# Editing a minibinder for UPF0102 protein KHW56_06805

The target was the UPF0102 protein KHW56_06805, from Bacillota.

Target sequence: MNALGRFGEDHAARWLQESGCTVLERGWRFGHGEIDLIILDGEDLAFVEVKTRSPDYLVRPAEAVGPAKRRKLIETALYYTMEHPEYSGYQPRFDVMEIVAQPADGSWSILEQTYWKGAFDVNGSL

Starting minibinder: MRERYRVTWIIRFSEDAGELLDDIIEILYRIAEEMGISNLEITARRVRIDGRDYYRLSIDYEKEV

Structure prediction before any mutation:
């Protein structure tokens, strides 16, 4: 993972903690799947995808997580849930946080941040 | 010692929900094989909550403690 991606994930984790969430895992892996952040948010167990990009007019805002990526995230989340039955009382939720950042003074400066709770589910829409 | 667990997922119902549910069930059996999980039982039941249809997916399995 490059420096921009690490910055985005670190920022997302701090922002979620400051928002009252509990961060359970960072970069959790099983097989070929990875979940950027796993958190408790009230009664929900949220699996968070953090998308970090530089400002570039040719880079479109990513569409919602595509079908193949969604299925892989669901697979990885199911494995986590079965490995950690202590969280069986929580409702699973899939989130996306998008961060746009650029280099500034030896670090990164955030230009935009958008957090979608429940960005996708099995029905893909309403 | 083996303990039995139940994990419940509430999945919003849609035209595509049947296909995705089938995919999830296939994934669960694959995960169970990889983890050596026994007595895997998967139940999906349509439920209505606040006027909207959902699937309640129940995943029951045994795990060594």
């Amino acid at each position: 993972m490059n420096a921009l991606g690490r910055f985005g994930e670190d920022h997302a984790a701090r922002w979620l903690q400051e928002s009252g969430c509990t961060v359970l895992e960072r970069g959790w892996r099983f097989g070929h799947g990875e979940i950027d952040l796993i958190i408790l948010d009230g009664e929900d167990l949220a699996f968070v995808e953090v998308k970090t990009r530089s400002p570039d007019y040719l880079v479109r805002p990513a569409e919602a997580v595509g079908p193949a990526k969604r299925r892989k995230l669901i697979e990885t989340a199911l494995y986590y849930t079965m490995e950690h039955p202590e969280y069986s009382g929580y409702q699973p939720r899939f989130d996306v946080m998008e961060i746009v950042a650029q280099p500034a003074d030896g670090s990164w400066s955030i230009l935009e941040q958008t957090y979608w709770k429940g960005a996708f589910d099995v029905n893909g829409s309403l | 010692m083996r303990e039995r667990y139940r994990v419940t997922w509430i999945i919003r119902f849609s035209e595509d929900a049947g296909e995705l549910l089938d995919d999830i069930i296939e994934i669960l059996y694959r995960i169970a094989e990889e983890m050596g999980i026994s007595n895997l039982e998967i139940t999906a039941r349509r439920v209505r909550i606040d006027g909207r249809d959902y699937y309640r997916l129940s995943i029951d399995y045994e795990k060594e403690v």

Nothing here was measured at the bench: every structure and every effect on binding is a computed prediction.

## The binder's first strand and helix

Mutant 1 made the edits V7Y, W9D and I59L in the starting binder, the initial reference, and predicted binding worsened sharply. Binder W9 had rested against target A77, L78, P92 and F94, V7 against target T81, and I59 against target M82. The mutant could not be placed reliably on the target. Putting a charged aspartate in that hydrophobic patch was a plausible cause, though not an isolated one.

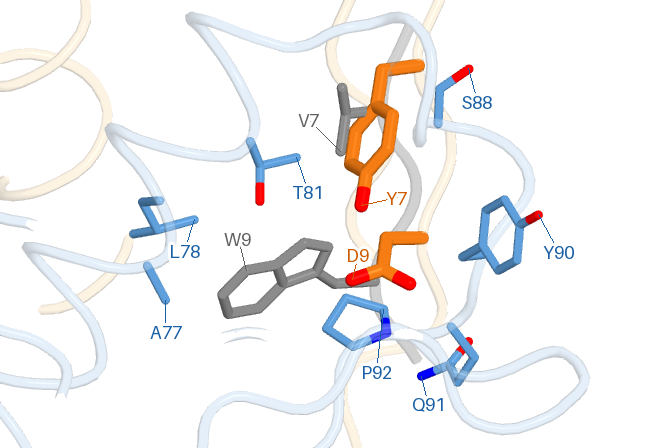
W9D and V7Y laid onto the earlier pose near target A77, L78, T81 and P92, with old side chains gray, new ones orange and target residues blue. These views use one predicted model apiece and draw its polar contacts as dashes; a bond that most other predictions lack is treated as absent in the text.

Mutant 2, with I10L, M35R and I37F, was a predicted improvement on the reference. Binder M35 had leaned on target Y79 and E83; R35 reached target F30 and formed a salt bridge with E83. Binder F37 settled against target M82, which isoleucine had only grazed, while position 10 stayed peripheral. Charge pairing and fuller packing may both have helped. This mutant became the reference.

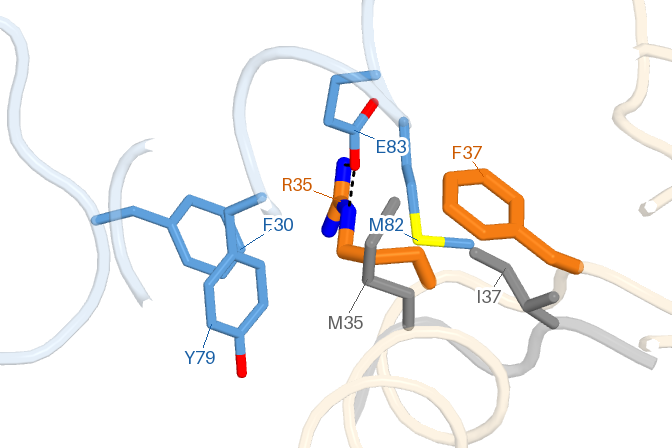
M35R and I37F beside target F30, Y79, M82 and E83.

The binder bearing L10Q, I24F and L28M underperformed the reference in the predictions. Binder F24 added target I74 and V122 to isoleucine's contact with L78, M28 kept target L78 and M82, and Q10 remained marginal. These contacts did not explain the decline.

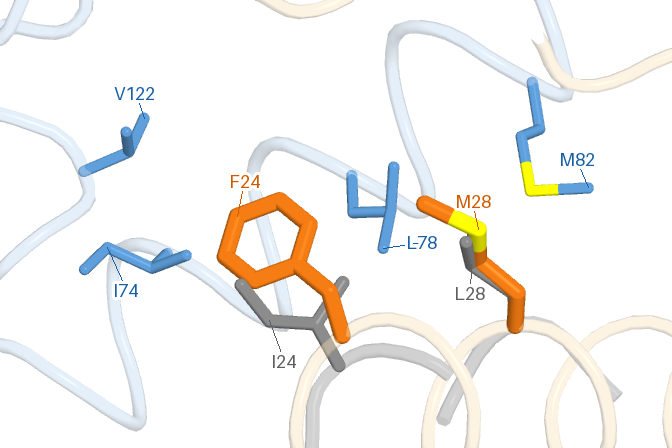
I24F and L28M near target I74, L78, M82 and V122.

When W9L, R12T and E34I were introduced into the reference, modelled binding was greatly weakened. Binder W9 had spanned target A77, L78, T81, P92, F94 and V122, whereas leucine only brushed L78 and P92. Binder T12 reduced a salt bridge with target D121 to a hydrogen bond, and I34 lost the hydrogen bond to target Y79. Any of these losses could have contributed.

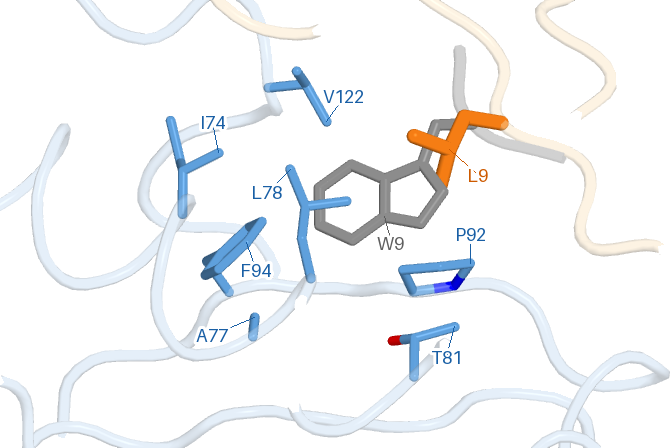
W9L among target A77, L78, T81, P92, F94 and V122.

Compared with the reference, the R6H, S14N and D23Q mutant ranked about equally for predicted binding and was not kept. Binder Q23 replaced a salt bridge to target R71 with a hydrogen bond, N14 loosened contact with target N123, and position 6 still skimmed target S88. Binder W9 gained a hydrogen bond to target T81, so small gains and losses may have cancelled.

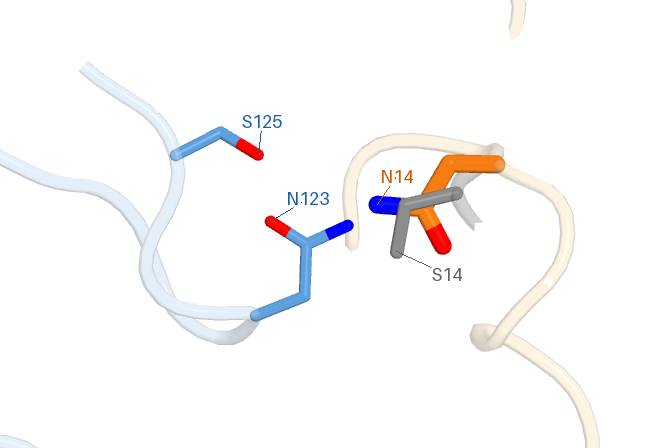
S14N beside target N123 and S125.

Mutant 6 combined W9M, I31F and F37L, and computed binding fell steeply. The reference had W9 in the target's hydrophobic patch, I31 against target L78, Y79 and M82, and F37 against M82. No dependable pose emerged, perhaps because reshaping all three side chains spoiled the fit even though they stayed hydrophobic.

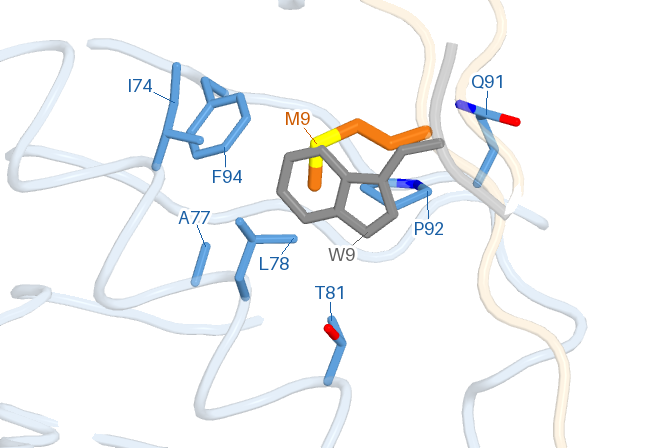
W9M near target A77, L78, T81, P92 and F94.

Mutant 7, with W9L, R12S and I24L, was a predicted step back. Binder L9 retained only target P92, and S12 traded the salt bridge with target D121 for a hydrogen bond. Binder position 24 switched from target L78 to V122, and I27 gained target R71. The drop was milder than in mutant 4, possibly because binder E34 was retained, although the two also differed at positions 12 and 24.

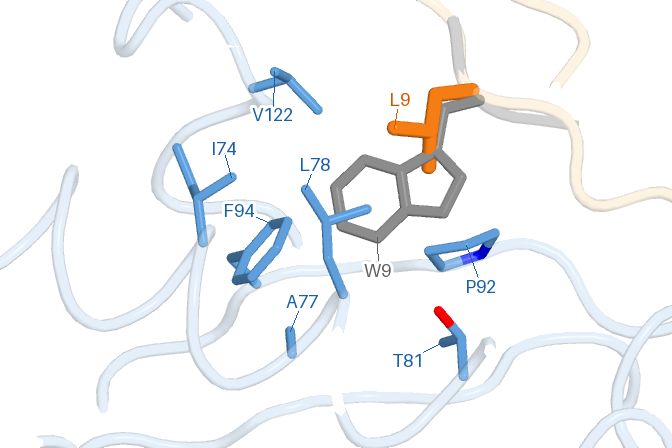
W9L facing target L78, P92, F94 and V122.

## Along the target's helix and neighbouring loops

The binder bearing Y61R alone was predicted to underperform the reference. Like tyrosine, the arginine on the binder's third strand lay against target M82 and hydrogen-bonded to its backbone. Elsewhere, binder K63 lost its hydrogen bond to the target E83 backbone, while the backbone of binder R6 gained one to target S88. A rigid ring may have supported this edge better than a flexible, charged chain.

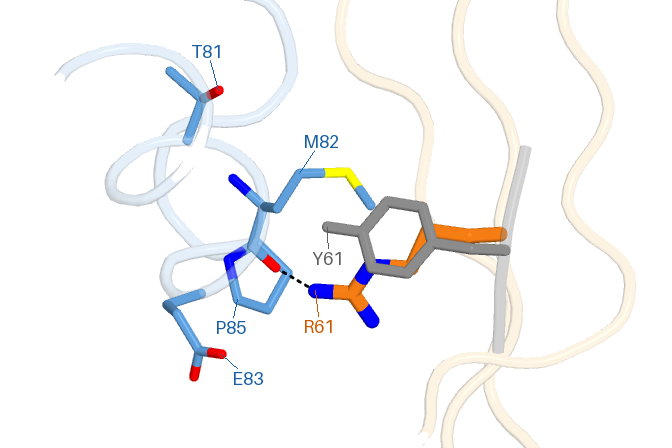
Y61R beside target T81, M82, E83 and P85.

When I27Y, R30Q and K63N were introduced, expected binding became much weaker. Binder I27 had contacted target E75 and L78, R30 had formed a salt bridge with E75, and K63 had bonded to the target E83 backbone. The new pose was too uncertain to read, leaving crowding by tyrosine and the lost charge pair as guesses.

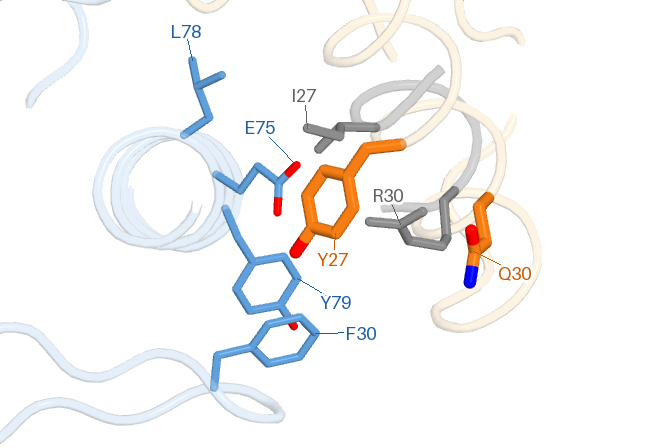
I27Y and R30Q near target F30, E75, L78 and Y79.

Set against the reference, the R12Y, E34F and K63E mutant ranked far lower for predicted binding and had no trustworthy pose. The original binder residues had made polar contacts with target D121, Y79 and E83, respectively. Tyrosine cannot form a salt bridge, phenylalanine lacks glutamate's hydrogen-bonding group, and binder E63 might have repelled target E83.

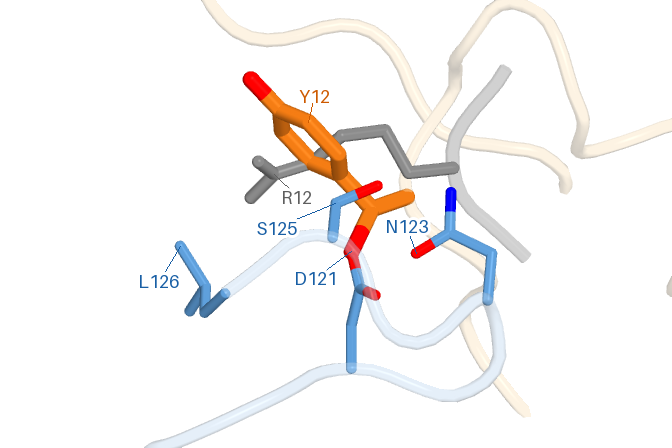
R12Y near target D121, N123, S125 and L126.

Mutant 11 carried Y5F, I11V and D23E, and predicted binding improved. Each binder position kept its partner: F5 lay on target P85, V11 on target V122, and E23 paired with target R71. Glutamate's longer reach may have eased that salt bridge, but the unchanged contacts offered no clear explanation. All three edits joined the reference.

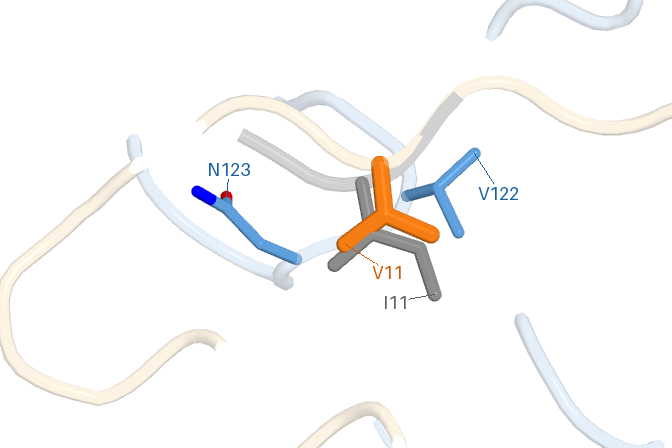
I11V beside target V122 and N123.

Mutant 12, with L20V, I31V and F37M, was a large computed regression from this new reference. Binder V20 still met target V122 and N123, and M37 still met target M82. Binder V31, however, kept only target Y79, losing L78 and M82. Binder I59 also left M82, and R35 replaced E34 in hydrogen-bonding to Y79. Thinner packing on the target helix was a plausible cause.

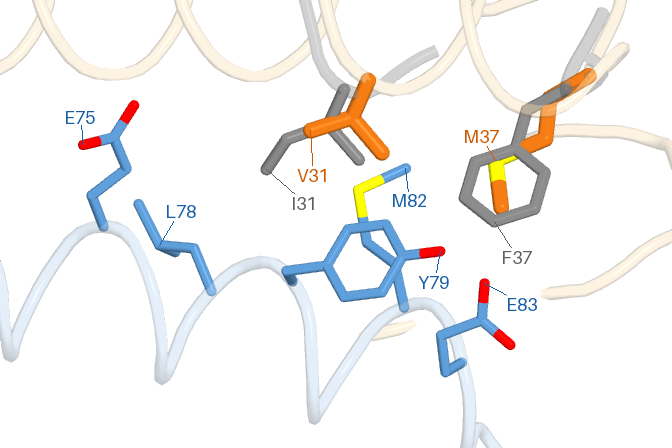
I31V and F37M facing target L78, Y79, M82 and E83.

The binder bearing only I31L fell short of the reference in predicted binding. Leucine kept target L78 and Y79 but exchanged M82 for F30. Although binder L28 and F37 gained packing, E34 lost its hydrogen bond to target Y79 and R35 its salt bridge with target E83. Valine had also lost M82, suggesting that isoleucine's length and branching both suited this spot.

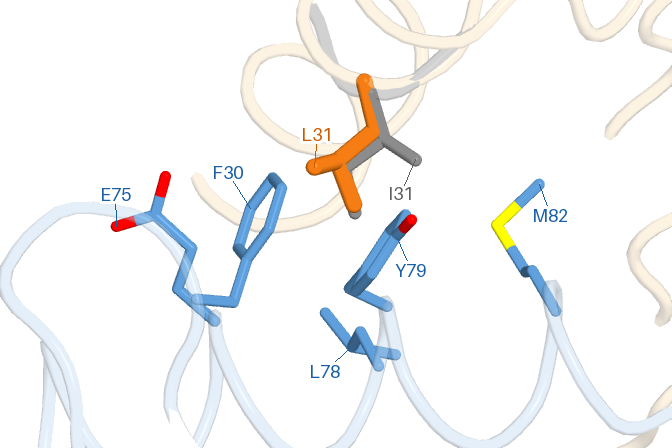
I31L among target F30, L78, Y79 and M82.

## The ends of the interface and the binder helix between

When S14Y, E34I and Y61W entered the reference, predicted binding weakened greatly. Binder Y14 gained a hydrogen bond to target D121, but I34 lost the one to target Y79, and W61 the one to the target M82 backbone. The pose shifted, creating a salt bridge from binder E26 to target R71 while separating V11 from target V122 and breaking R12's backbone bond to target N123. The new contacts apparently could not compensate.

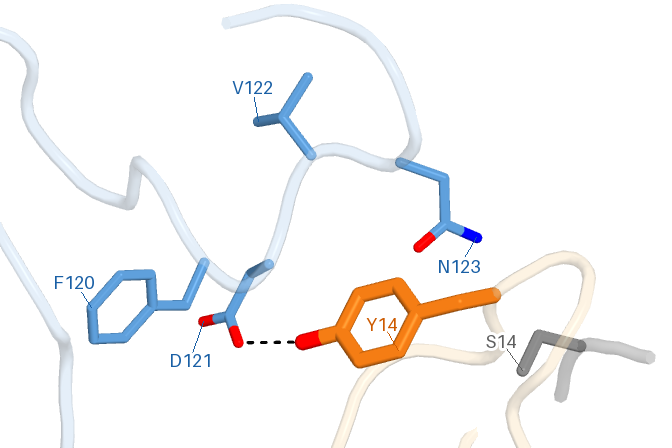
S14Y beside target F120, D121, V122 and N123.

Against the reference, the E23N, Y61H and K63L mutant ranked far lower for modelled binding. Binder N23 lost the salt bridge to target R71, and H61 touched target M82 without bonding to its backbone. Binder position 63 moved from target E83 to P85, and W9 lost target T81. Removing polar anchors at both ends may have loosened the interface.

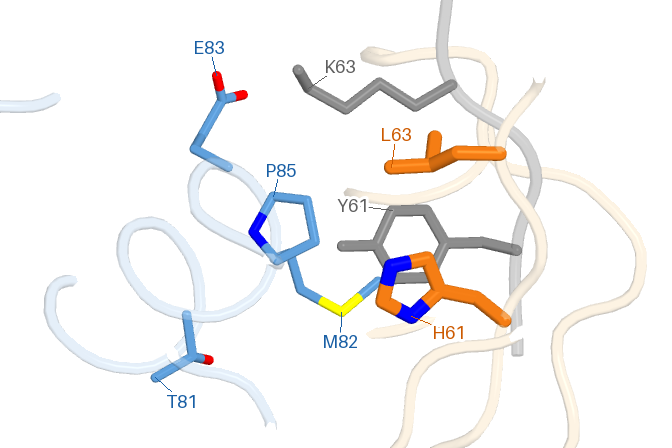
Y61H and K63L near target T81, M82, E83 and P85.

Mutant 16 carried L20V alone, and predicted binding improved. The smaller side chain on the binder helix kept target V122 but released N123. Binder R12 now nestled against N123, and E23 and I24 reached target L126, although I59 lost target M82. Valine may have made room for the target's tail. The edit joined the reference, and its success suggested that mutant 12 had suffered from I31V, F37M or the combination.

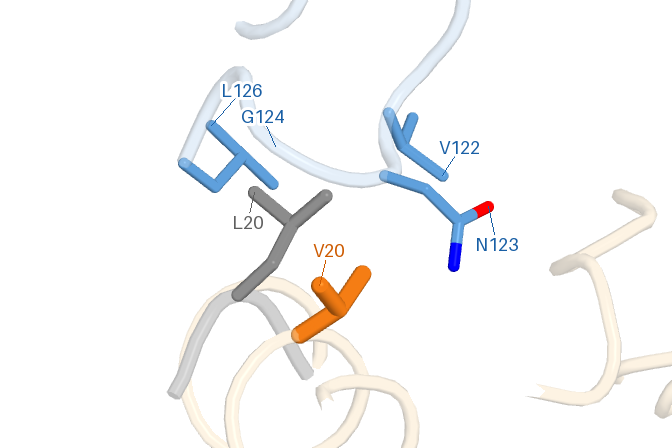
L20V beside target V122, N123, G124 and L126.

Mutant 17, with T8S, L28I and D50R, brought essentially no predicted change and was not kept. Binder I28 sat more snugly on target L78 and M82, S8 only grazed target P92, and R50 found no lasting partner. Binder R12 shifted its backbone bond from target N123 to V122, while S14 and V20 lost contacts with that tail, perhaps offsetting gains along the target helix.

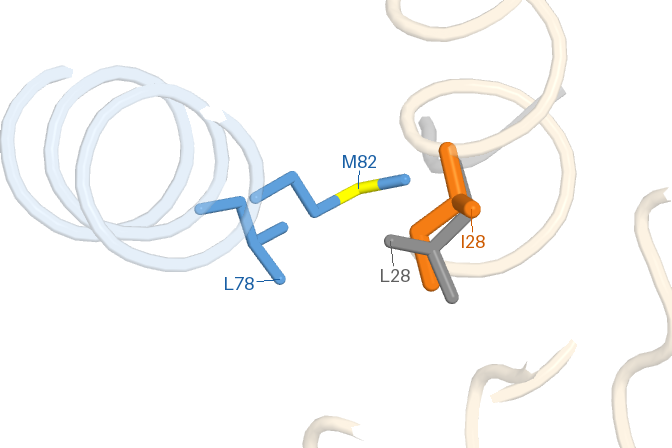
L28I facing target L78 and M82.

## The whole interface

The best design was mutant 16, carrying Y5F, I10L, I11V, L20V, D23E, M35R and I37F. It ranked far above the start for predicted binding, with a confidently modelled interface.

Final minibinder: MRERFRVTWLVRFSEDAGEVLDEIIEILYRIAEERGFSNLEITARRVRIDGRDYYRLSIDYEKEV

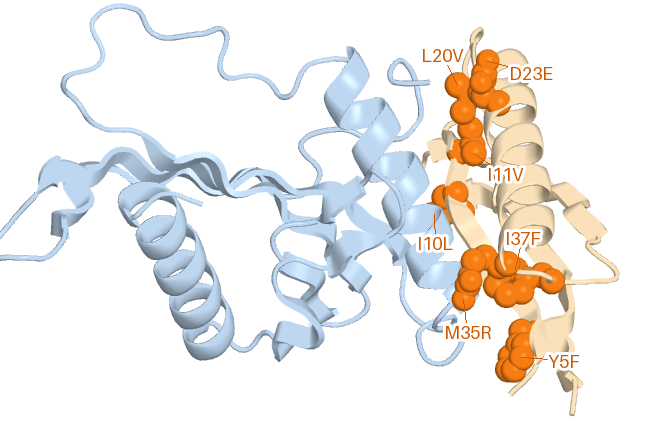
The final complex, with the target pale blue, the binder pale orange and side chains that differ from the start as orange spheres.

The predictions favored a closely fitted hydrophobic centre. That meant tryptophan at binder position 9, across target A77, L78, T81, P92, F94 and V122, and isoleucine at 31, against target L78, Y79 and M82. Around target M82, the best design had phenylalanine at 37 and a hydrogen-bonding tyrosine at 61. Near the target's tail, valine beat leucine at binder position 20. Single edits supported the choices at 20, 31 and 61; the others rested on combined edits.

Around that centre, the favored designs paired binder R12 with target D121, E23 with target R71, R30 with target E75, E34 with target Y79, and R35 with target E83. The predictions argued against shrinking or charging binder W9, reshaping I31, replacing Y61, making E34 hydrophobic, or removing several polar contacts at once.